The target is a DUF6916 domain-containing protein from Methylobacter tundripaludum.

Target sequence: MEMMAIDDFAPNKDKVYTAPLIDGSALELRLTAVEALPAVEKPGNWPQSLPFRDAPFRLTFVGPAEIRLADGMVSMLDGNGGVLQIGLAAFAQDENGIYYRATFN

Starting minibinder sequence: SKRLRLLYDAIEEAMKIANPEIREKLSEYAEEIEEVLEEMDDEATLRYFFYAIRNEVRKLASQDPELKEYMYKNFGYVLRYD

Computed backbone of the complex, before any changes:
């Protein structure tokens, strides 16, 4: 679907997504948080031709410490045969791995 | 308005390599950014326009693998703004 929403991800909290890498390997990314951000009110006179997201949200993924993805768009397999394009940025690391954030504005 | 200006610059560069159909649509978004920047001074509203137009530009780029690679290589920082 053109505009992803928080409900597309909330049921999948704690599930593992697969990101195929260019060398043929696959990186496992666990969806550890699905968070609503403050709702936004559509400005007056917003053009009808542009979609507006009034319910922004944020995802957190954890991947292995050995491979750090560069900031950018990542293709992920959702386990149901679908492919998602998600912009990820690493923001933290601990004993569980590297944490990535995707924000949907 | 900084984010919209950066997006405008990315669109202008993308138009140089886009096929005619995609270039026409990109041109329409560039014109929309110019109009918004002239008419709006509320930074929250300008940010919402940035996200909406950025999302449409991502969809256009996805239609042509060469354009997609070019834009994410050279303007990925703009396309990924939170």
């Amino acid at each position: 679907m053109e505009m992803m929403a928080i409900d597309d991800f909330a049921p999948n909290k704690d599930k593992v997504y697969t990101a195929p890498l260019i060398d043929g390997s696959a990186l496992e990314l666990r969806l550890t948080a699905v968070e609503a951000l403050p709702a936004v009110e559509k400005p007056g006179n917003w053009p009808q031709s542009l979609p507006f997201r009034d319910a922004p949200f944020r995802l957190t993924f954890v991947g292995p410490a050995e491979i750090r993805l560069a900031d950018g768009m990542v293709s992920m397999l959702d386990g149901n045969g679908g492919v998602l394009q998600i912009g990820l940025a690493a923001f933290a690391q601990d004993e569980n791995g590297i944490y990535y954030r995707a924000t949907f504005n | 308005s900084k984010r919209l200006r950066l997006l405008y610059d990315a669109i202008e560069e993308a138009m140089k390599i886009a096929n005619p159909e995609i270039r026409e649509k990109l041109s329409e978004y560039a014109e929309e950014i110019e109009e918004v920047l002239e008419e709006m001074d509320d930074e929250a509203t300008l940010r919402y326009f940035f996200y909406a137009i950025r999302n449409e530009v991502r969809k256009l780029a996805s239609q042509d693998p060469e354009l997609k690679e070019y834009m994410y290589k050279n303007f990925g920082y703009v396309l990924r703004y939170d």

All structures here are computed, and changes in binding are judged by how a prediction model scores the interface, not by experiment.

## Candidate 1: Arg80Tyr and Asp82Glu

Near the binder's C-terminus, Arg80 in helix 4 rests against the target's Gly72, and Asp82 against its Thr103. Replacing them with tyrosine and glutamate is predicted to impair binding. Tyr80 lies on the target's Met73 instead, while Glu82 only grazes Thr103. The longer acid may fit less well, or the arginine may be missed, but the two effects cannot be separated. The starting design remains the parent sequence.

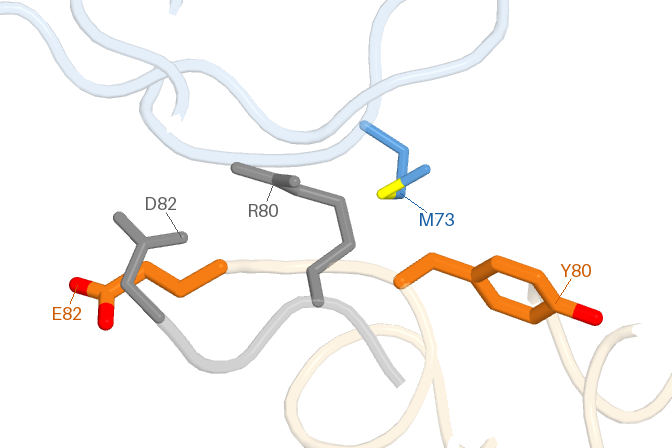
Arg80Tyr and Asp82Glu near the target's Met73, with old side chains in gray, new ones in orange and target residues in blue. Only one of the repeated predictions is pictured each time, with dashes for its possible hydrogen bonds; only those that persist from model to model count as bonds in the text.

## Candidate 2: Glu32Phe

Glu32, in binder helix 2, brushes the target's Pro47 and Leu50. With phenylalanine here, the candidate is far inferior by the score. No reliable pose emerges, so there are no new contacts to read. Although a ring seems a natural partner for two nonpolar residues, it may be too bulky for this edge of the interface.

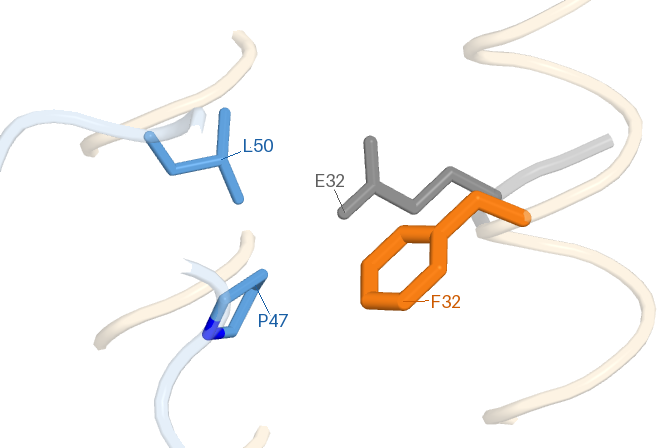
Glu32Phe laid onto the parent's pose, beside the target's Pro47 and Leu50.

## Candidate 3: Tyr48Arg

Tyr48, in binder helix 3, sits against the target's Val40, Pro43, Trp46 and Phe52. Substituting arginine is predicted to impair binding severely, and the model cannot place the binder with confidence. All four neighbours are nonpolar, so the likely problem is a long, charged side chain in a patch that cannot compensate for its lost hydration.

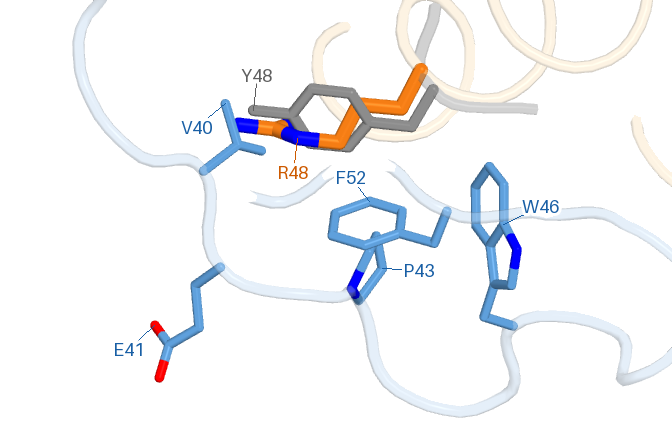
Tyr48Arg with the target's Val40, Glu41, Pro43, Trp46 and Phe52.

## Candidate 4: Tyr48Val

The binder's Tyr48, on that same four-residue patch, now becomes valine. This candidate is predicted to bind more tightly and becomes the parent sequence. Val48 keeps all four partners, although the binder's Tyr72 loses touch with the target's Met73. The patch apparently does not need a side chain as large as tyrosine, and a compact, uncharged one may settle in more easily.

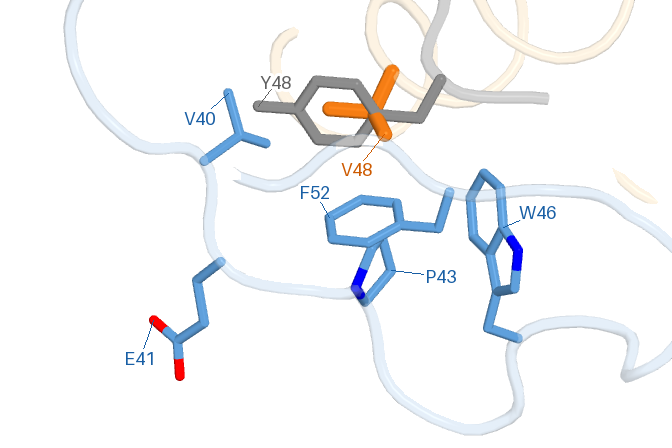
Tyr48Val among the target's Val40, Glu41, Pro43, Trp46 and Phe52.

## Candidate 5: Ala52Ile and Arg58Met

In binder helix 3, Ala52 nestles against the target's Trp46 and Leu50, and Arg58 lies on its Met73. Changing them to isoleucine and methionine gives a candidate far inferior by the score, with no dependable pose. Isoleucine may crowd a space suited to a methyl group, though the loss of arginine could equally be responsible.

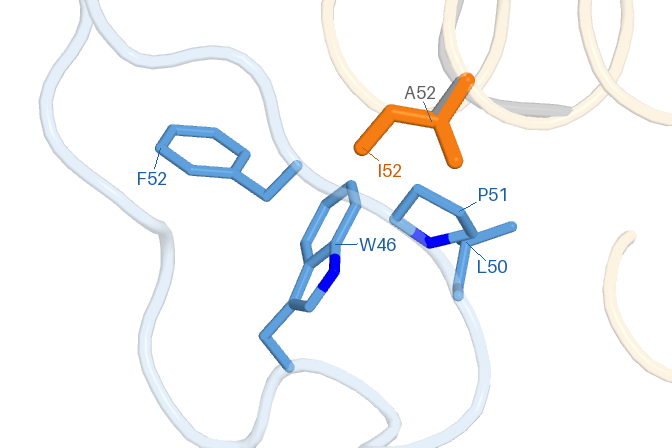
Ala52Ile laid onto the parent's pose, with the target's Trp46, Leu50, Pro51 and Phe52.

## Candidate 6: Phe49Tyr and Asp82Glu

Phe49, in binder helix 3, covers the target's Trp46, Pro47 and Leu50, and in this parent Asp82 hydrogen-bonds to the target's Thr103. With tyrosine and glutamate in their places, predicted binding is essentially unchanged. Tyr49 keeps its partners and also reaches the target's Pro43, while Glu82 keeps the hydrogen bond. Both substitutions preserve the key chemistry, a ring and a carboxylate, which probably explains the tie. Neither is carried forward.

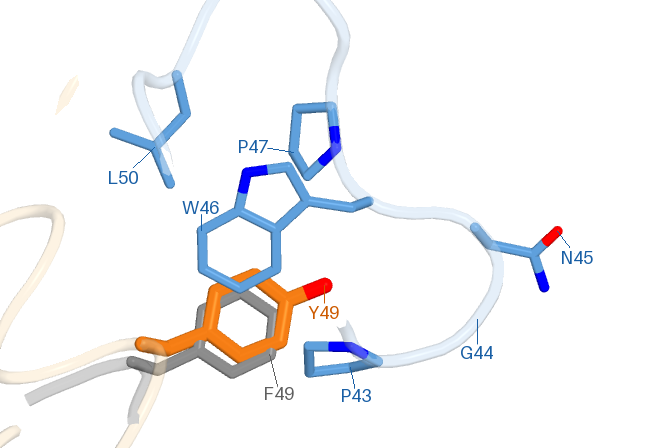
Phe49Tyr beside the target's Pro43, Gly44, Asn45, Trp46, Pro47 and Leu50.

## Candidate 7: Val48His and Phe49Tyr

The binder's Val48 touches the target's Val40, Pro43, Trp46 and Phe52, and its neighbour Phe49 touches Trp46, Pro47 and Leu50. They become histidine and tyrosine. The pair is predicted to improve binding greatly, and this candidate becomes the parent sequence.

Both residues keep the same partners, and the contacts change around helix 4. The binder's Lys68 gains a hydrogen bond to the target's Ser75. Binder Tyr72 trades target Gly72 for Met73 and hydrogen-bonds to Gln85, while binder Arg80 loses a salt bridge to target Asp71. Histidine offers a flat ring, smaller than tyrosine's and usually uncharged, which may seat the whole binder better. Neither substitution is tested alone, so the gain belongs to the pair.

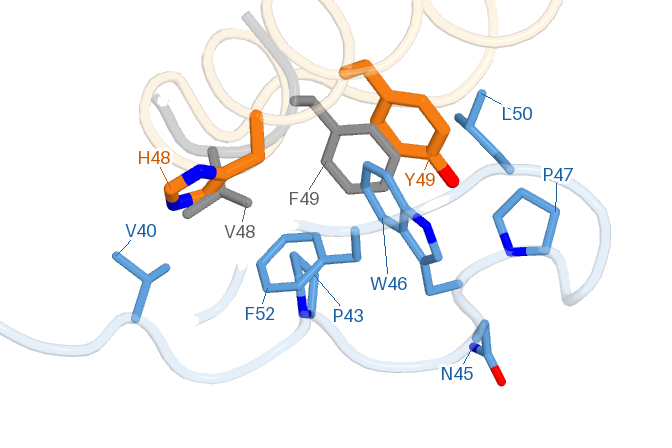
Val48His and Phe49Tyr against the target's Val40, Pro43, Asn45, Trp46, Pro47, Leu50 and Phe52.

## Candidate 8: Glu32Phe and Ser62Glu

The binder's Glu32 lightly touches the target's Pro47 and Leu50, and Ser62, in helix 3, just reaches its Gln85. With phenylalanine and glutamate, the candidate is predicted to bind much more weakly. Glu62 finds no lasting partner, while Phe32 spreads over the target's Pro43, Asn45, Trp46 and Pro47. The binder shifts, pulling its Thr45 off Pro43 and its His48 off Pro43 and Trp46. The new ring seems to compete with helix 3 for the same target loop.

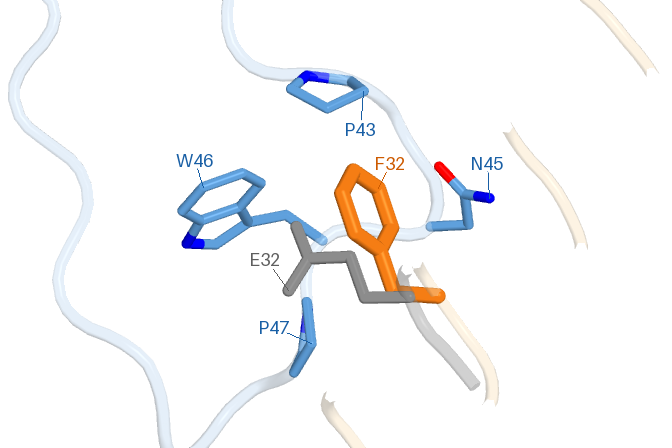
Glu32Phe with the target's Pro43, Asn45, Trp46 and Pro47, the parent laid onto the new pose.

## Candidate 9: Lys59Met and Asp82Ser

Lys59, in binder helix 3, lies against the target's Met1, and Asp82 hydrogen-bonds to its Thr103. Methionine and serine here are predicted to impair binding sharply. Met59 has no stable contact, and Ser82 only skims the target's Thr103 and Asn105. The binder's Lys68 and Tyr72 lose their hydrogen bonds, and its Leu79 leaves target Met73. Either substitution could be loosening helix 4.

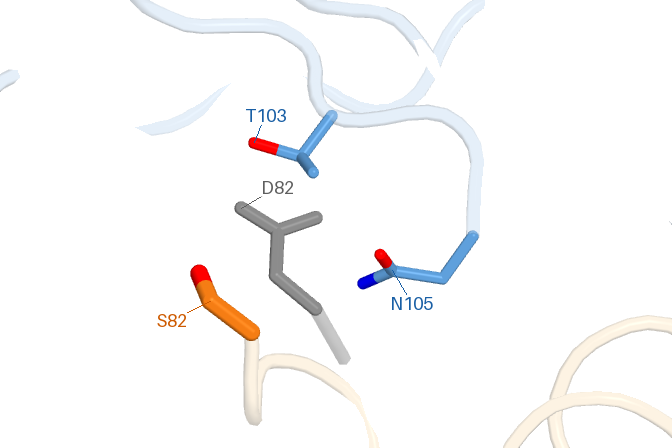
Asp82Ser near the target's Thr103 and Asn105.

## Candidate 10: Glu32Phe

The binder's Glu32, at the fringe of the target's Pro47 and Leu50, becomes phenylalanine alone in the current parent. The result is far inferior by the score. The shift seen in candidate 8 recurs, so it does not require Ser62Glu. Phe32 takes up the target's Pro43 and Trp46 as His48 loses them. The binder's Glu28 gains a hydrogen bond to target Ser49, and its Tyr29 meets Pro47 and Leu50, but these additions apparently cannot make up for displacing helix 3.

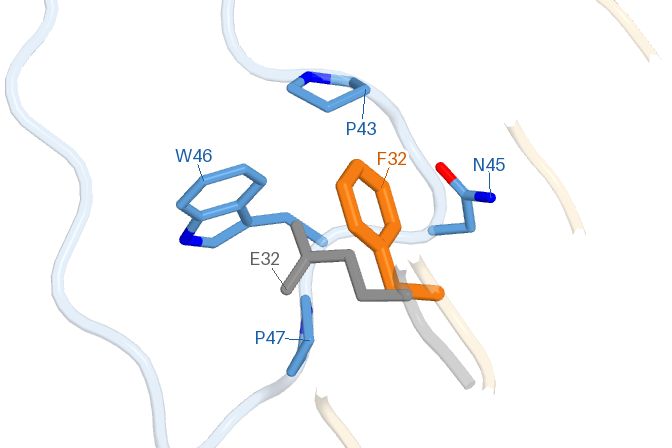
Glu32Phe alone against the target's Pro43, Asn45, Trp46 and Pro47, with the parent superimposed on the new pose.

## Candidate 11: Arg47Leu and Tyr51Phe

In binder helix 3, Arg47 has no consistent target contact, and Tyr51 leans on the target's Asn105. They become leucine and phenylalanine, and the candidate is predicted to bind far more weakly. Leu47 also finds no partner, and Phe51 stays on Asn105. The target's Gln85 now hydrogen-bonds to binder Lys68 instead of Tyr72, while the binder's Leu79 and Arg80 lose target Met73 and Gly87, respectively. The local contacts do not explain so large a drop.

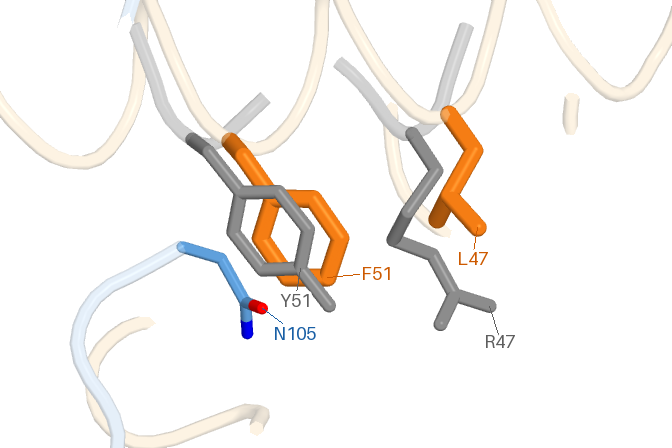
Tyr51Phe and Arg47Leu, with the target's Asn105.

## Candidate 12: Glu32Phe and Asp82Ser

This candidate replaces the binder's Glu32, which skims the target's Pro47 and Leu50, and Asp82, which hydrogen-bonds to its Thr103. By the score it is greatly inferior. The binder adopts a different pose, with Phe32 on the target loop from Pro43 to Pro47 and Ser82 faintly touching target Asp71 and Ala89. Glu32Phe is costly alone, so this says little about the serine.

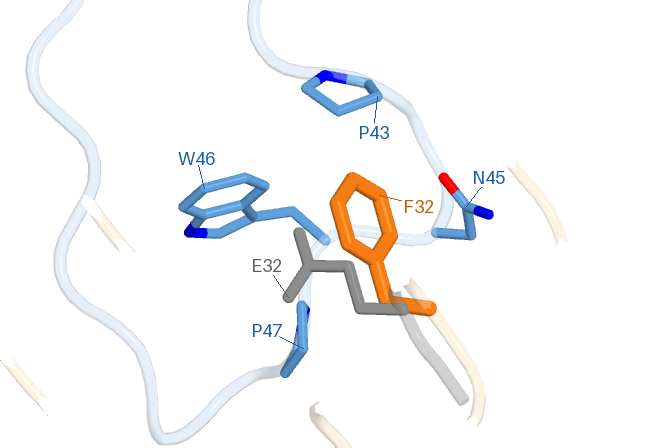
Glu32Phe by the target's Pro43, Asn45, Trp46 and Pro47, with the parent overlaid on the new pose.

## Candidate 13: Glu32Phe and Lys59Met

Here the binder's Glu32, beside the target's Pro47 and Leu50, changes along with Lys59, which rests on its Met1. The combination is predicted to impair binding heavily. The binder docks differently, with Phe32 again on the target's Pro43, Asn45, Trp46 and Pro47, and Met59 without a regular partner. The ring's pull toward that loop is probably enough to account for the loss.

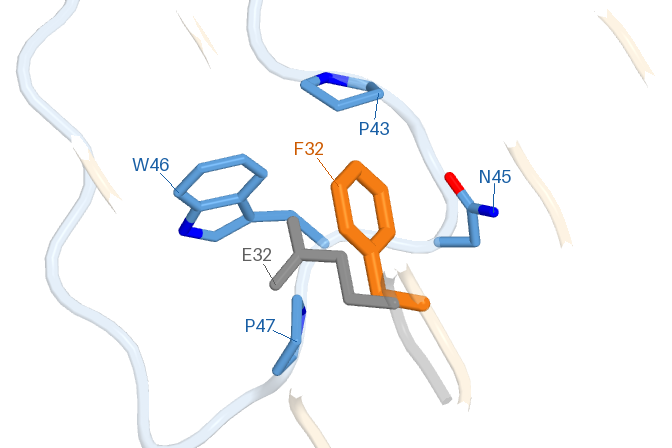
Glu32Phe and the target's Pro43, Asn45, Trp46 and Pro47, with the parent aligned to the new pose.

## Candidate 14: Tyr51Phe

This substitution removes only the hydroxyl from the binder's Tyr51, which sits against the target's Asn105. The candidate is predicted to bind much more weakly. Phe51 still touches Asn105, but the binder's Tyr72, Leu79 and Arg80 lose the same contacts as in candidate 11, so Arg47Leu is not needed for that drop. The hydroxyl hydrogen-bonds to Asn105 in the starting design, though not in this parent. Its polarity may still suit the site, but the contacts leave the mechanism unclear.

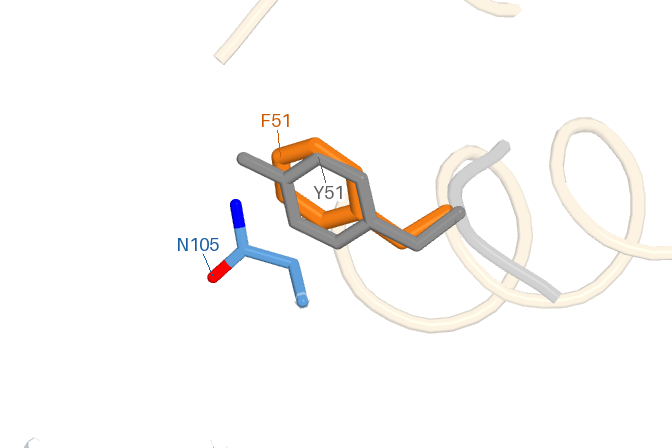
Tyr51Phe next to the target's Asn105.

## Candidate 15: Glu56Gln and Arg58Met

In binder helix 3, Glu56 lies against the target's Pro51 and Arg58 against its Met73. Making both neutral, as glutamine and methionine, proves far inferior by the score. Gln56 stays on Pro51, but Met58 loses Met73. The binder's Lys68 moves from target Ser75 to Gln85, and its Leu79 and Arg80 lose target Met73 and Leu88, respectively. Arg58Met also features in candidate 5, making it a suspect, but it is never isolated.

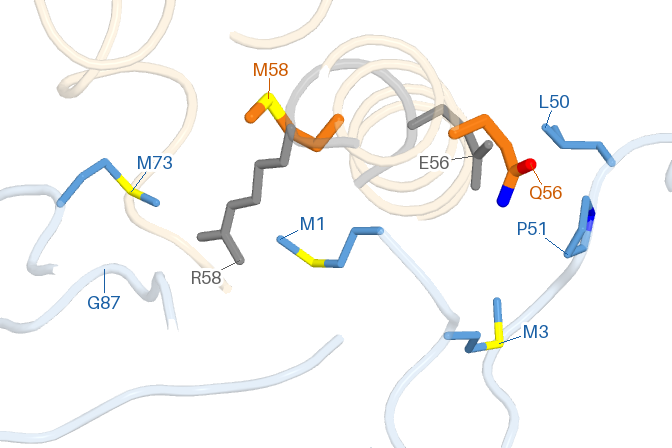
Glu56Gln and Arg58Met with the target's Met1, Met3, Leu50, Pro51, Met73 and Gly87.

## Candidate 16: Lys25Met and Glu32Phe

Both substitutions fall in binder helix 2, where Lys25 has no lasting target contact and Glu32 grazes the target's Pro47 and Leu50. Together they are predicted to impair binding greatly. In a different pose, Met25 meets the target's Ser49 and Phe32 occupies the loop around its Trp46. More nonpolar surface on helix 2 seems to encourage a competing, poorer arrangement.

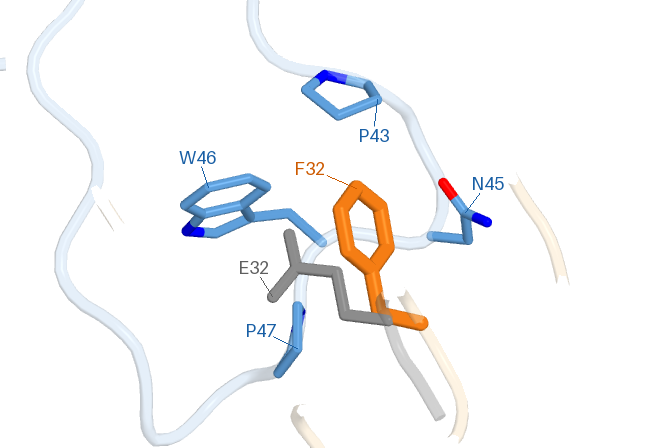
Glu32Phe on the target's Pro43, Asn45, Trp46 and Pro47, with the parent placed onto the new pose.

## Candidate 17: Ala44Pro and Ser62Glu

At opposite ends of binder helix 3, Ala44 makes no steady target contact and Ser62 only brushes the target's Gln85. With proline and glutamate, the candidate is predicted to bind far more weakly. Pro44 gains no partner, and Glu62 just reaches the target's Met73 and Gln85. The binder's Lys68 loses its bond to target Ser75, and its Arg80 leaves Leu88. Proline may alter the start of the helix, or glutamate may distract the nearby lysine.

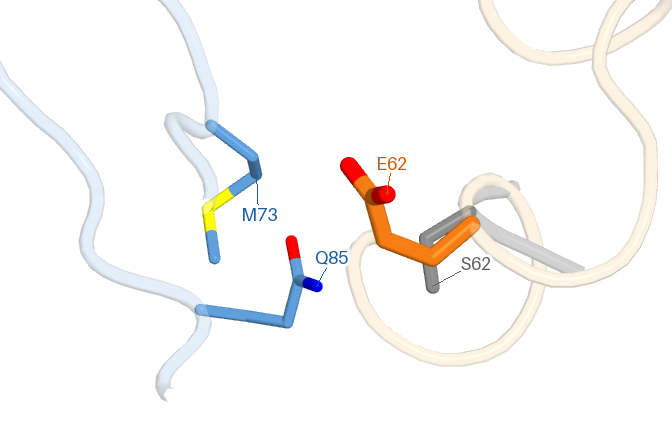
Ser62Glu near the target's Met73 and Gln85, with the parent laid onto the new pose.

## Candidate 18: Lys59Met

The binder's Lys59, resting on the target's Met1, becomes methionine by itself. This is markedly inferior by the score. Met59 keeps the contact, but helix 4 rearranges. The binder's Lys68 swaps target Ser75 for the backbone of Met73, its Tyr72 loses the bond to Gln85, and its Leu79 leaves Met73. Since methionine resembles lysine's nonpolar stem, the charged tip may be what matters, although no contact shows why.

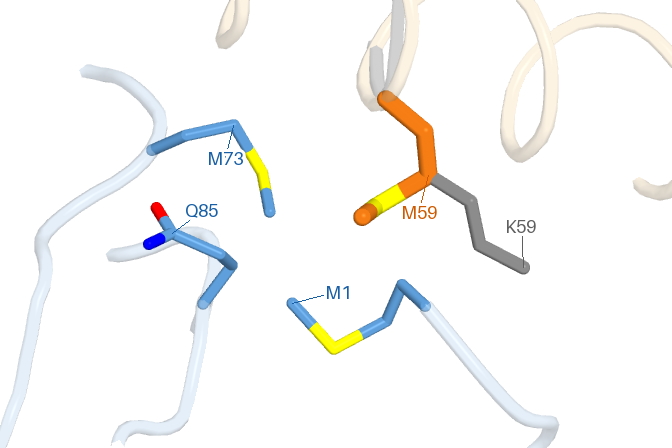
Lys59Met with the target's Met1, Met73 and Gln85, the parent superimposed on the new pose.

## Candidate 19: Asp82Ser

The binder's last residue, Asp82, touches and hydrogen-bonds to the target's Thr103. Serine alone here is predicted to impair binding substantially. Ser82 barely reaches the target's Thr103 and Asn105, the binder's Lys68 and Tyr72 lose their hydrogen bonds, and its Arg58 leaves target Met73. Glutamate preserves the Thr103 bond in candidate 6, so a side-chain carboxylate probably helps anchor this end.

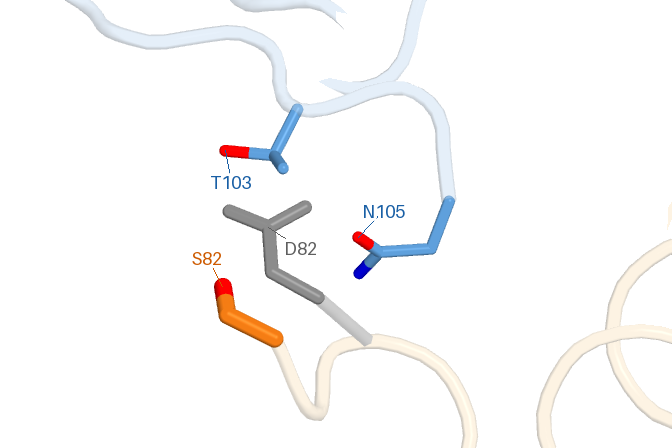
Asp82Ser alone, beside the target's Thr103 and Asn105.

## The design and its interface

The best design overall is candidate 7, which carries Tyr48His and Phe49Tyr relative to the start and is far superior to it by the score, with a confidently predicted interface.

Final sequence: SKRLRLLYDAIEEAMKIANPEIREKLSEYAEEIEEVLEEMDDEATLRHYFYAIRNEVRKLASQDPELKEYMYKNFGYVLRYD

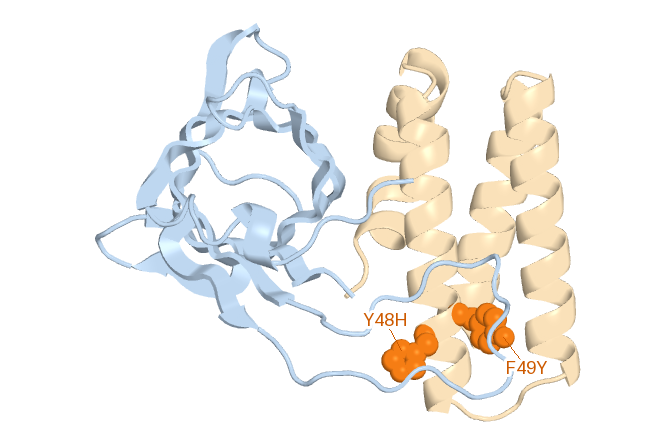
The final complex, with the target in pale blue, the binder in pale orange and the side chains that differ from the start as orange spheres.

The predictions favor a binder that lays helix 3 across the target's nonpolar patch of Val40, Pro43, Trp46, Pro47, Leu50 and Phe52. Binder position 48 does best with a modest, uncharged side chain, especially histidine paired with tyrosine at 49. Thr45, Ala52 and Ile53 complete this face of the binder, and position 52 may need to stay small.

Elsewhere, the predictions favor side chains with polar tips. The binder's Tyr51 and Asn55 meet the target's Asn105, Lys59 lies on its Met1, and Asp82 bonds to its Thr103. Binder Lys68 and Tyr72 hydrogen-bond to target Ser75 and Gln85, and these bonds are often lost in poorer candidates. The binder's Arg58, Tyr72 and Leu79 gather around target Met73, while Arg80 spans target Asp71, Gly72 and Gly87 to Ala89.

The predictions argue against arginine at binder position 48, against phenylalanine at 32, where it draws the binder out of position, and against removing the hydroxyl at 51 or the charges at 59 and 82.